# An antibody Fv against a haemolysin-type calcium-binding-related domain

A histidine, able both to pack against neighbours and to exchange hydrogen bonds, sits in a loop between an arginine and a phenylalanine. It marks the site addressed here, on a haemolysin-type calcium binding-related domain-containing protein from Amylibacter cionae. All structures and binding effects described are computed estimates that await experimental confirmation.

Target sequence: MLRLDGRHFSTLEAGELQETQFRINTTGLAETEDDAIIYNSTTGQLYYDVGGSGGADAIEFAVLENLELIDHSDIFIF

Starting Fv: VH: QVQLQQSGAELARPGASVKLSCKASGYTSTFNIINWVKQRTGQGLEWIGEILPVFDNTYYNEKFKGKATLTADKSSSTAYMQLSSLTSEDSAVYFCTRSQSTYILEPIHFAYWGQGTLVTVSA VL: QAVVTQESALTTSPGETVTLTCRSSTGADADRYYANWVQEKPDHLFTGLIGGASTRAPGVPARFSGSLIGDKAALTITGAQTEDEAIYFCALLSIDHDVFGGGTKLTVL

A model of the two together, with the target as the first chain:
Amino acid sequence: MLRLDGRHFSTLEAGELQETQFRINTTGLAETEDDAIIYNSTTGQLYYDVGGSGGADAIEFAVLENLELIDHSDIFIF
Amino acid sequence: QVQLQQSGAELARPGASVKLSCKASGYTSTFNIINWVKQRTGQGLEWIGEILPVFDNTYYNEKFKGKATLTADKSSSTAYMQLSSLTSEDSAVYFCTRSQSTYILEPIHFAYWGQGTLVTVSA
Amino acid sequence: QAVVTQESALTTSPGETVTLTCRSSTGADADRYYANWVQEKPDHLFTGLIGGASTRAPGVPARFSGSLIGDKAALTITGAQTEDEAIYFCALLSIDHDVFGGGTKLTVL
């Protein structure tokens, strides 16, 4: 389980990440206005969309070096 | 291993400002949270606030809002804390401390500590 | 703001097992982050020991272990050594802030 500090991920509600906010792709880019956490499954990079919407400025904050398959239930905002 | 090097002692007059630095070296990452902690002589620790440099986001203990301003320079791996409008109550040793990682399942929030910076405020 | 309570002092002997405890006034010990344990030795030599209630920092001896026991966080030293004489702070996350306890002075005689 990946734990994100809500103080710094301020657009996300506390608790389990919502399924509509999580994106797995090969680009690291948001695909919908709701995408907030994006996982590039080919590089292991995790990105946060700082504007809380489909803004272009997603920021890399972590790398899962083992390329583990994860979903929204593996991410918790506290 | 991470090492945190803090700037030297400060002697200041009431009403002045000081800016403290904390430079990380070794195997460092911009993904880590930097905390600042106050220790007055013979007293426990007070958490001042934190900064996550990759987002340039800050979060403050309410007691220190307006007193402390946290910034960071990612290119030099250096965090800063400015203390403003100094009074004798601000005389203390100030520490920077850093989390281990941003993606560890159960992160160690206060893993690495600087050596402390003594701030003395005297008339 | 929550108050974090620790024993003010404990005495043990080399080879003994000693447990330090840490409790929030709200009865929760890991609101935002799990408990963290920090050792202070003279002069202002701080070392992070435990985070996430039970995860040891790199280089911390295996005799240090952390756990959650009821509404408390606990730091256990199994086979205390004279070099373990120090002040031990816990930090608990309340809803709004990180809060340090007052510290436990551990004496090893």
């Amino acid at each position: 389980m990946l734990r994100l500090d809500g103080r710094h991920f301020s657009t996300l509600e506390a608790g389990e990440l919502q399924e509509t906010q999580f994106r797995i792709n090969t680009t690291g880019l948001a695909e919908t206005e709701d995408d907030a956490i994006i996982y590039n499954s080919t590089t292991g990079q995790l990105y946060y969309d700082v504007g809380g919407s489909g803004g272009a400025d997603a920021i890399e904050f972590a790398v899962l070096e083992n390329l583990e398959l994860i979903d929204h239930s593996d991410i918790f905002i506290f | 291993q991470v090492q945190l090097q803090q700037s030297g002692a400060e002697l200041a007059r009431p009403g002045a400002s000081v800016k403290l630095s904390c430079k990380a070296s070794g195997y460092t990452s911009t993904f880590n949270i930097i905390n600042w902690v106050k220790q007055r002589t013979g007293q426990g620790l007070e958490w001042i606030g934190e900064i996550l440099p990759v987002f340039d986001n800050t979060y403050y203990n309410e007691k220190f809002k307006g007193k402390a301003t946290l910034t960071a320079d990612k290119s030099s791996s250096t965090a800063y804390m400015q203390l403003s409008s100094l009074t004798s109550e601000d005389s203390a040793v100030y520490f920077c401390t850093r989390s281990q990682s941003t993606y560890i399942l159960e992160p160690i929030h206060f893993a690495y500590w600087g050596q402390g910076t003594l701030v003395t405020v005297s008339a | 703001q929550a108050v974090v309570t620790q024993e003010s002092a404990l005495t043990t002997s080399p080879g003994e097992t000693v447990t330090l405890t840490c409790r929030s006034s709200t009865g929760a010990d890991a609101d935002r982050y799990y408990a963290n344990w920090v050792q202070e030795k003279p002069d202002h030599l701080f070392t992070g020991l435990i985070g996430g209630a039970s995860t040891r920092a790199p280089g911390v001896p295996a005799r240090f272990s952390g756990s959650l026991i009821g509404d408390k966080a606990a730091l256990t030293i199994t086979g205390a050594q004279t070099e373990d004489e120090a002040i031990y702070f816990c930090a608990l996350l309340s809803i709004d802030h990180d809060v340090f306890g007052g510290g436990t002075k551990l004496t090893v005689l």

Binder residues are labelled VH or VL and numbered sequentially along each chain; unlabelled residues belong to the target. Each variant is made from, and compared with, the working design, the best one so far.

1. VH Phe31Tyr adds a hydroxyl to a CDR-H1 ring that rests on target Phe61 and Ala62. The predicted association seems to hold, and the working design is unchanged. The tyrosine lies against Phe9 and Phe61, while hydrogen bonds to His8 and Asp5 lapse elsewhere, so gains and losses may cancel.

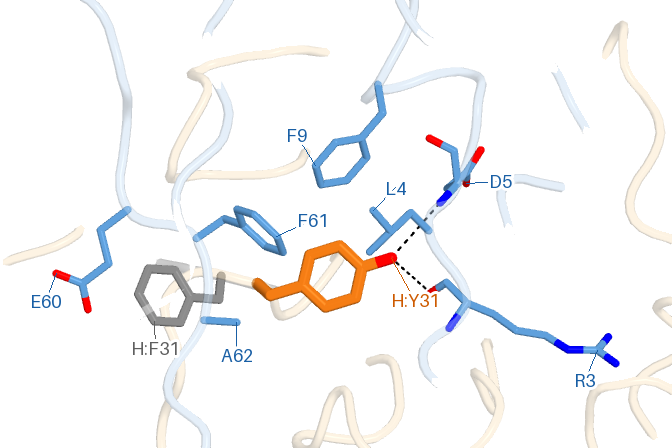
VH Phe31Tyr near target Phe9, Phe61 and Ala62, with the old side chain gray, the new one orange and target residues blue. These views use one predicted model apiece and draw its polar contacts as dashes; only those that persist from model to model count as bonds in the text.

2. VH Glu50Trp, Tyr103Ile and Leu105Val accompany VL His97Tyr. VH Glu50 forms a salt bridge with Arg7 and a hydrogen bond with His8; the other three touch Ala62, Met1 and, faintly, Arg7, respectively. Predicted binding strength shrinks, and the set is discarded. No reliable pose emerges. Burying the acid's role under a bulky indole is a plausible cause, though not an isolated one.

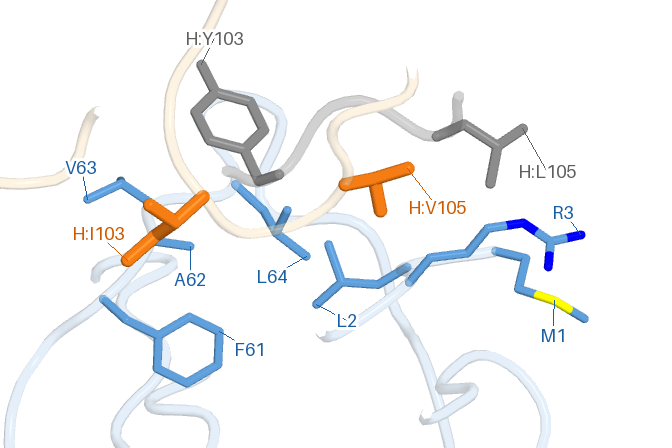
VH Tyr103Ile and Leu105Val, laid onto the earlier design's pose, near target Met1 and Ala62.

3. VH Phe31Leu, Tyr59Gly and Leu105Ile join VL Asp98Pro. The original residues contact, in order, Phe61 and Ala62, Arg7, Met1, and Arg7 again through a salt bridge. This binder is expected to grip less firmly and is dropped. Its placement is uncertain; removing two partners of Arg7 at once may contribute.

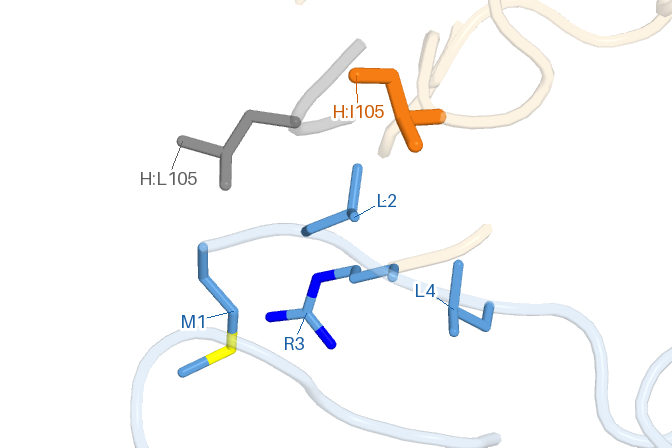
VH Leu105Ile, laid onto the earlier design's pose, beside target Met1 and Leu2.

4. VH Phe55Lys, Tyr59Phe and Tyr103His come with VL Tyr34Leu. VH Phe55, in CDR-H2, fills a largely hydrophobic patch of His8, Phe9, Tyr48, Ile59 and Phe61; the others meet Arg7, Ala62 and, marginally, Arg3. The modelled association seems to deteriorate, and none is retained. No dependable pose results. A lysine charge would suit that patch poorly, but any of the four could be responsible.

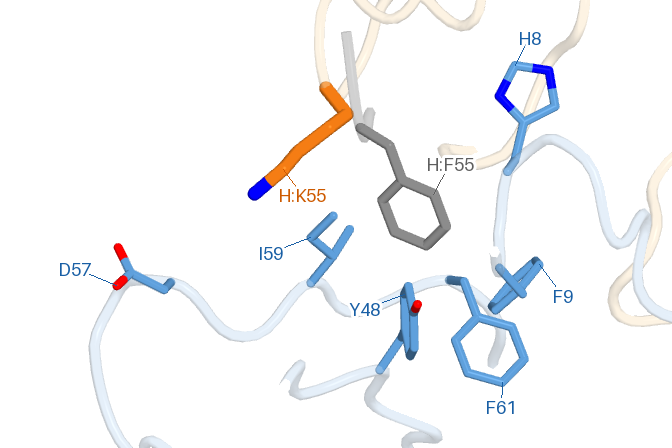
VH Phe55Lys with target His8, Phe9, Tyr48, Ile59 and Phe61.

5. VL Asp98Phe replaces the CDR-L3 acid paired with Arg7. Computed binding strength persists, and the working design keeps its aspartate. The phenylalanine only grazes Arg7, which gains a hydrogen bond from the VL Asp96 backbone. With VH Glu50 still present, this second salt bridge appears dispensable.

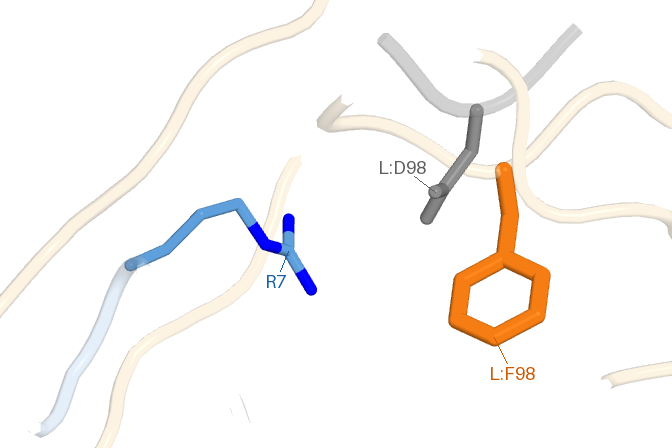
VL Asp98Phe beside target Arg7.

6. VL Ile95Lys puts a charge at a CDR-L3 position without steady target contact. The variant is predicted to grip just as firmly and is not adopted. The lysine scarcely reaches Arg7 and, despite small rearrangements elsewhere, seems too peripheral to matter.

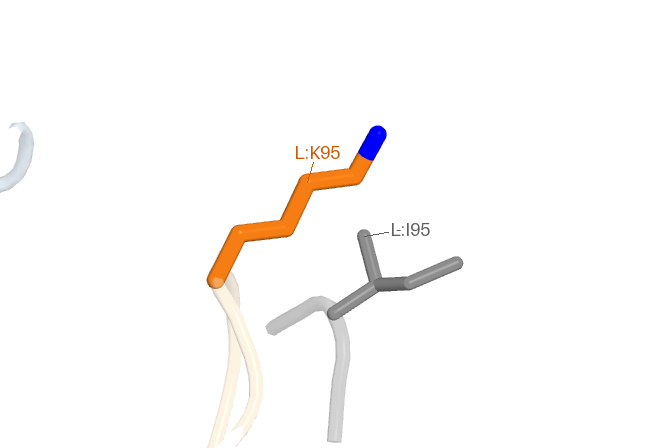
VL Ile95Lys, with no target residue close enough to be drawn.

7. VH Asn57Ser shortens a CDR-H2 residue that touches His8 and hydrogen-bonds to its backbone. The predicted association seems to improve, and this becomes the working design. Serine bonds to His8 through both its own backbone and its hydroxyl, and VH Ile104 now meets Leu2. A smaller polar group probably lets the loop fit the histidine more closely.

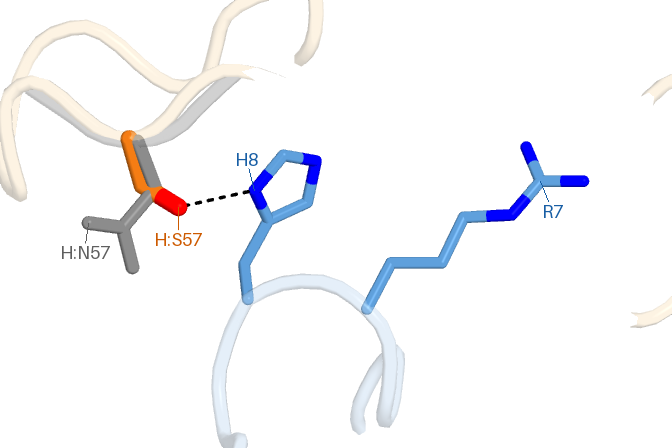
VH Asn57Ser beside target Arg7 and His8.

8. VH Ser57Leu exchanges that hydrogen-bonding partner of His8 for a branched hydrocarbon. Predicted binding strength shrinks sharply, so serine stays. The complex has no trustworthy pose. Unlike asparagine and serine, leucine offers no side-chain hydrogen bond, and it may also crowd the histidine.

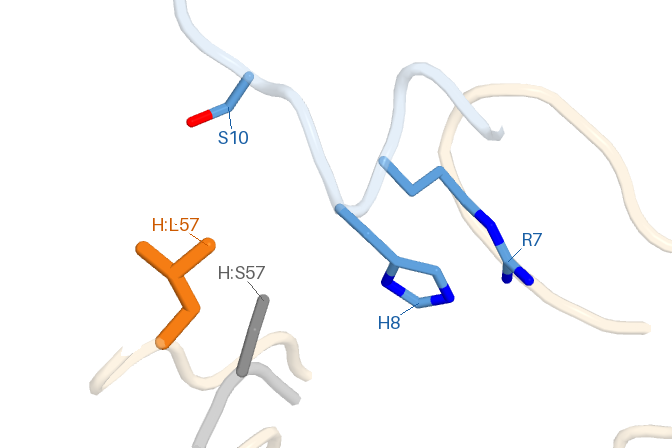
VH Ser57Leu with target Arg7, His8 and Ser10.

9. VH Phe55Leu, in the hydrophobic patch, is paired with VL Ile95Lys, where the isoleucine now brushes Arg7. The modelled grip is about as firm as before, and neither is carried forward. Leucine retains His8, Phe9, Tyr48 and Ile59, while VH Val54 takes over Phe61. A few contacts lapse elsewhere, but the patch apparently does not require an aromatic ring.

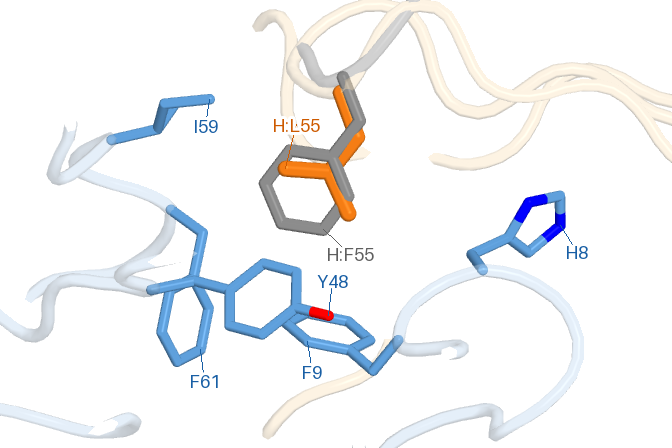
VH Phe55Leu among target His8, Phe9, Tyr48, Ile59 and Phe61.

10. VH Leu52Tyr and Tyr59Thr alter CDR-H2 residues lying against His8 and Arg7, respectively. The computed association seems to deteriorate greatly, and both are rejected. No convincing pose is found. Added bulk beside the histidine or lost cover over the arginine could each account for this.

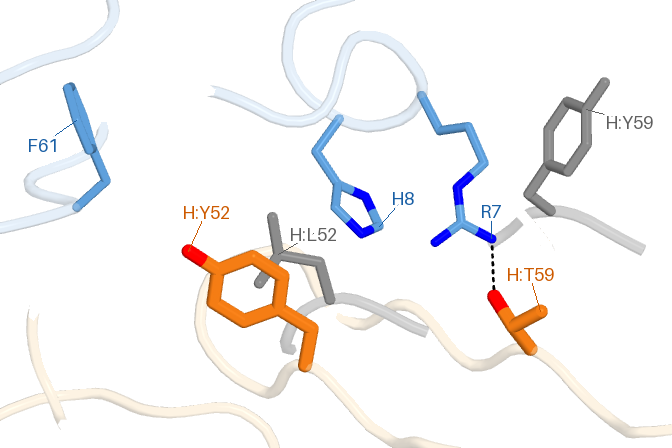
VH Leu52Tyr and Tyr59Thr near target Arg7, His8 and Phe61.

11. VH Leu52Arg, Phe55Met, Tyr59Phe and Tyr103Asn change the contacts with His8, the hydrophobic patch and Arg7, plus a glancing one with Leu2 and Arg3. Expected binding strength falls steeply, and the working design stands. The pose is unresolved. A new positive charge near Arg7 and His8 is suspect, but the four effects cannot be separated.

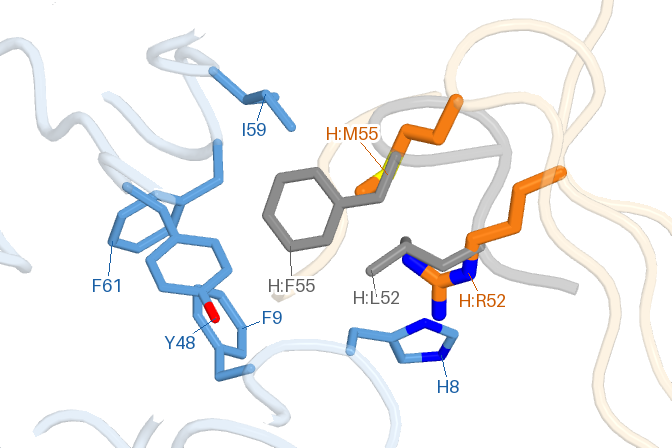
VH Phe55Met and Leu52Arg with target His8, Phe9, Tyr48 and Phe61.

12. VH Phe55Tyr adds only a hydroxyl to the ring in the hydrophobic patch. This binder is predicted to grip far less firmly, and phenylalanine remains. No pose is well supported. Since leucine is tolerated, the likely difficulty is extra length, or a polar tip buried without a partner.

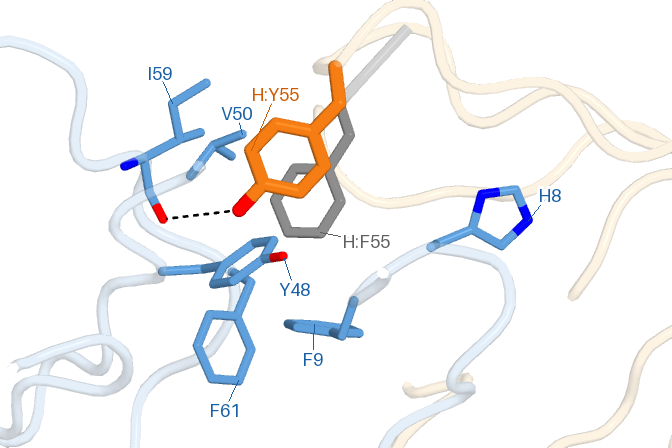
VH Phe55Tyr with target Phe9, Tyr48, Val50, Ile59 and Phe61.

13. VH Ser57Leu, at the His8 contact, is combined with VL Ser94Asp, at a CDR-L3 residue whose backbone bonds to Arg7. The modelled association seems to deteriorate severely, and the pair is set aside. The pose is again undetermined. The leucine alone does as much harm in variant 8, so little is learned about the aspartate.

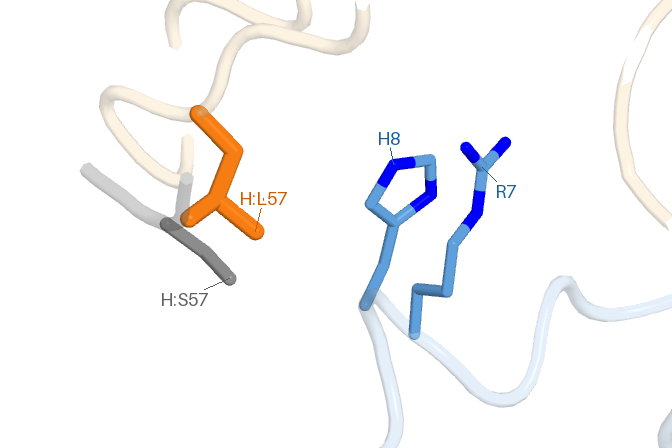
VH Ser57Leu near target Arg7 and His8.

14. VH Phe31Tyr, Phe55Leu, Tyr103Ser and Pro107Tyr are introduced together. The first phenylalanine now touches Glu60 and Phe61, and the second fills the patch. In CDR-H3, the tyrosine skims Leu2 and Arg3, and the proline has no steady contact. Predicted binding strength grows greatly, and all four enter the working design. The pose shifts. VH Tyr31 hydrogen-bonds to the backbones of Arg3 and Asp5, packs against Leu4, Phe9 and Phe61, and pairs backbone to backbone with Phe61. VH Leu55 holds most of the patch, VH Ser103 makes no steady contact, and VH Tyr107 reaches Arg3 and Phe78. The first two substitutions appear neutral in earlier settings, suggesting that the gain depends on the CDR-H3 changes or on the combination.

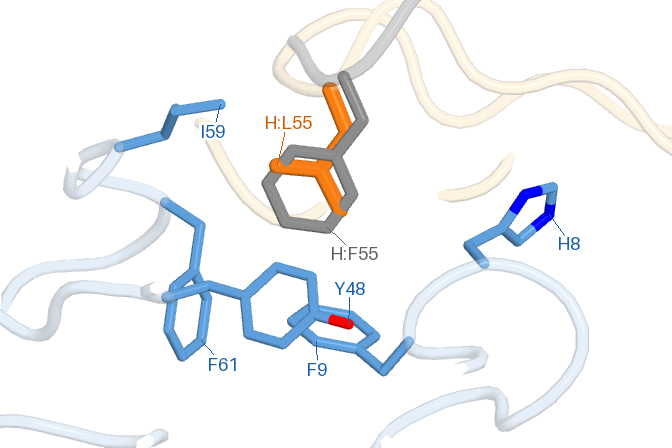
VH Phe55Leu with target His8, Phe9, Tyr48, Ile59 and Phe61.

15. VH Glu50Ser, Leu52Ile and Tyr59Asn accompany VL Asp98Gly. The two acids form salt bridges with Arg7, the tyrosine lies against it, and the leucine touches His8 and Phe9. The computed grip is much weaker, and the set is discarded. No credible pose remains, probably because Arg7 loses three partners together, though no single substitution can be blamed.

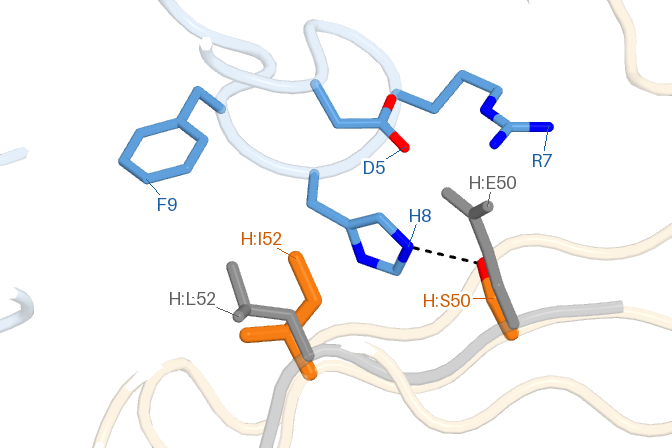
VH Glu50Ser and Leu52Ile near target Asp5, Arg7, His8 and Phe9.

16. VH Thr58Ser trims a CDR-H2 residue that just reaches His8, and VL Ser94Asp alters the residue whose backbone bonds to Arg7. The predicted association seems to improve, and both are kept. VH Ser58 remains marginal and VL Asp94 has no steady contact. Arg7, however, gains packing from VH Glu50 and hydrogen bonds from VH His109 and the VL Asp96 backbone. Any benefit seems indirect, and the contacts do not reveal which substitution supplies it.

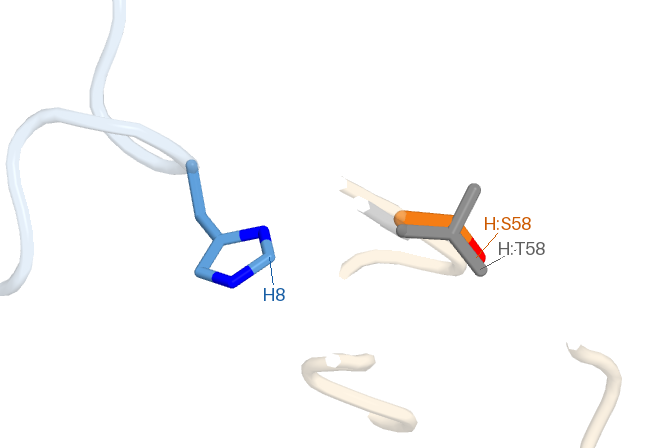
VH Thr58Ser beside target His8.

Variant 16 is the best design overall, with a confidently modelled interface and much stronger predicted binding than the start. It carries VH Phe31Tyr, Phe55Leu, Asn57Ser, Thr58Ser, Tyr103Ser and Pro107Tyr, and VL Ser94Asp.

Final Fv: VH: QVQLQQSGAELARPGASVKLSCKASGYTSTYNIINWVKQRTGQGLEWIGEILPVLDSSYYNEKFKGKATLTADKSSSTAYMQLSSLTSEDSAVYFCTRSQSTSILEYIHFAYWGQGTLVTVSA VL: QAVVTQESALTTSPGETVTLTCRSSTGADADRYYANWVQEKPDHLFTGLIGGASTRAPGVPARFSGSLIGDKAALTITGAQTEDEAIYFCALLDIDHDVFGGGTKLTVL

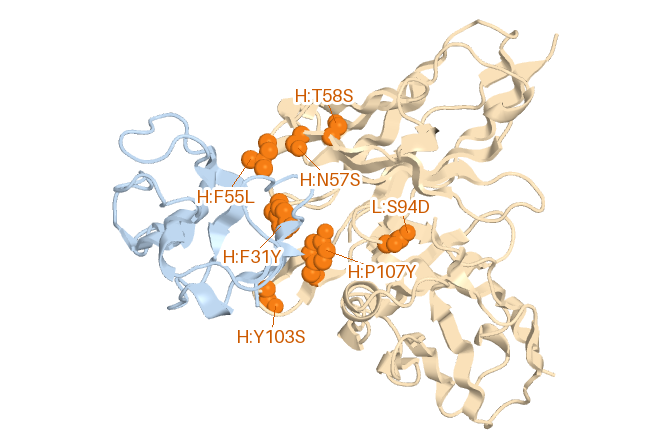
The final complex, with the target pale blue, the binder pale orange and side chains that differ from the start as orange spheres.

The predictions favor a binder that encloses the target's Arg7–His8 loop in polar contacts and covers the adjoining hydrophobic surface. His8 prefers a small hydrogen-bonding residue at VH 57, alongside VH Leu52 and Glu50. Arg7 is held by that same glutamate, VH Tyr59, VH His109 and CDR-L3, where the VL Asp98 salt bridge is replaceable in the starting design. The patch around Phe9, Tyr48 and Ile59 accepts phenylalanine or leucine at VH 55. In the final pose, VH Tyr31 combines ring packing with backbone hydrogen bonds, VH Ile104 pairs with Met1 and Leu2, and VH Tyr107 covers Arg3 and Phe78.

The clearest choices to avoid are leucine at VH 57 and tyrosine at VH 55. Every variant altering VH Glu50, Leu52 or Tyr59 is also predicted to bind more weakly, although each includes other substitutions.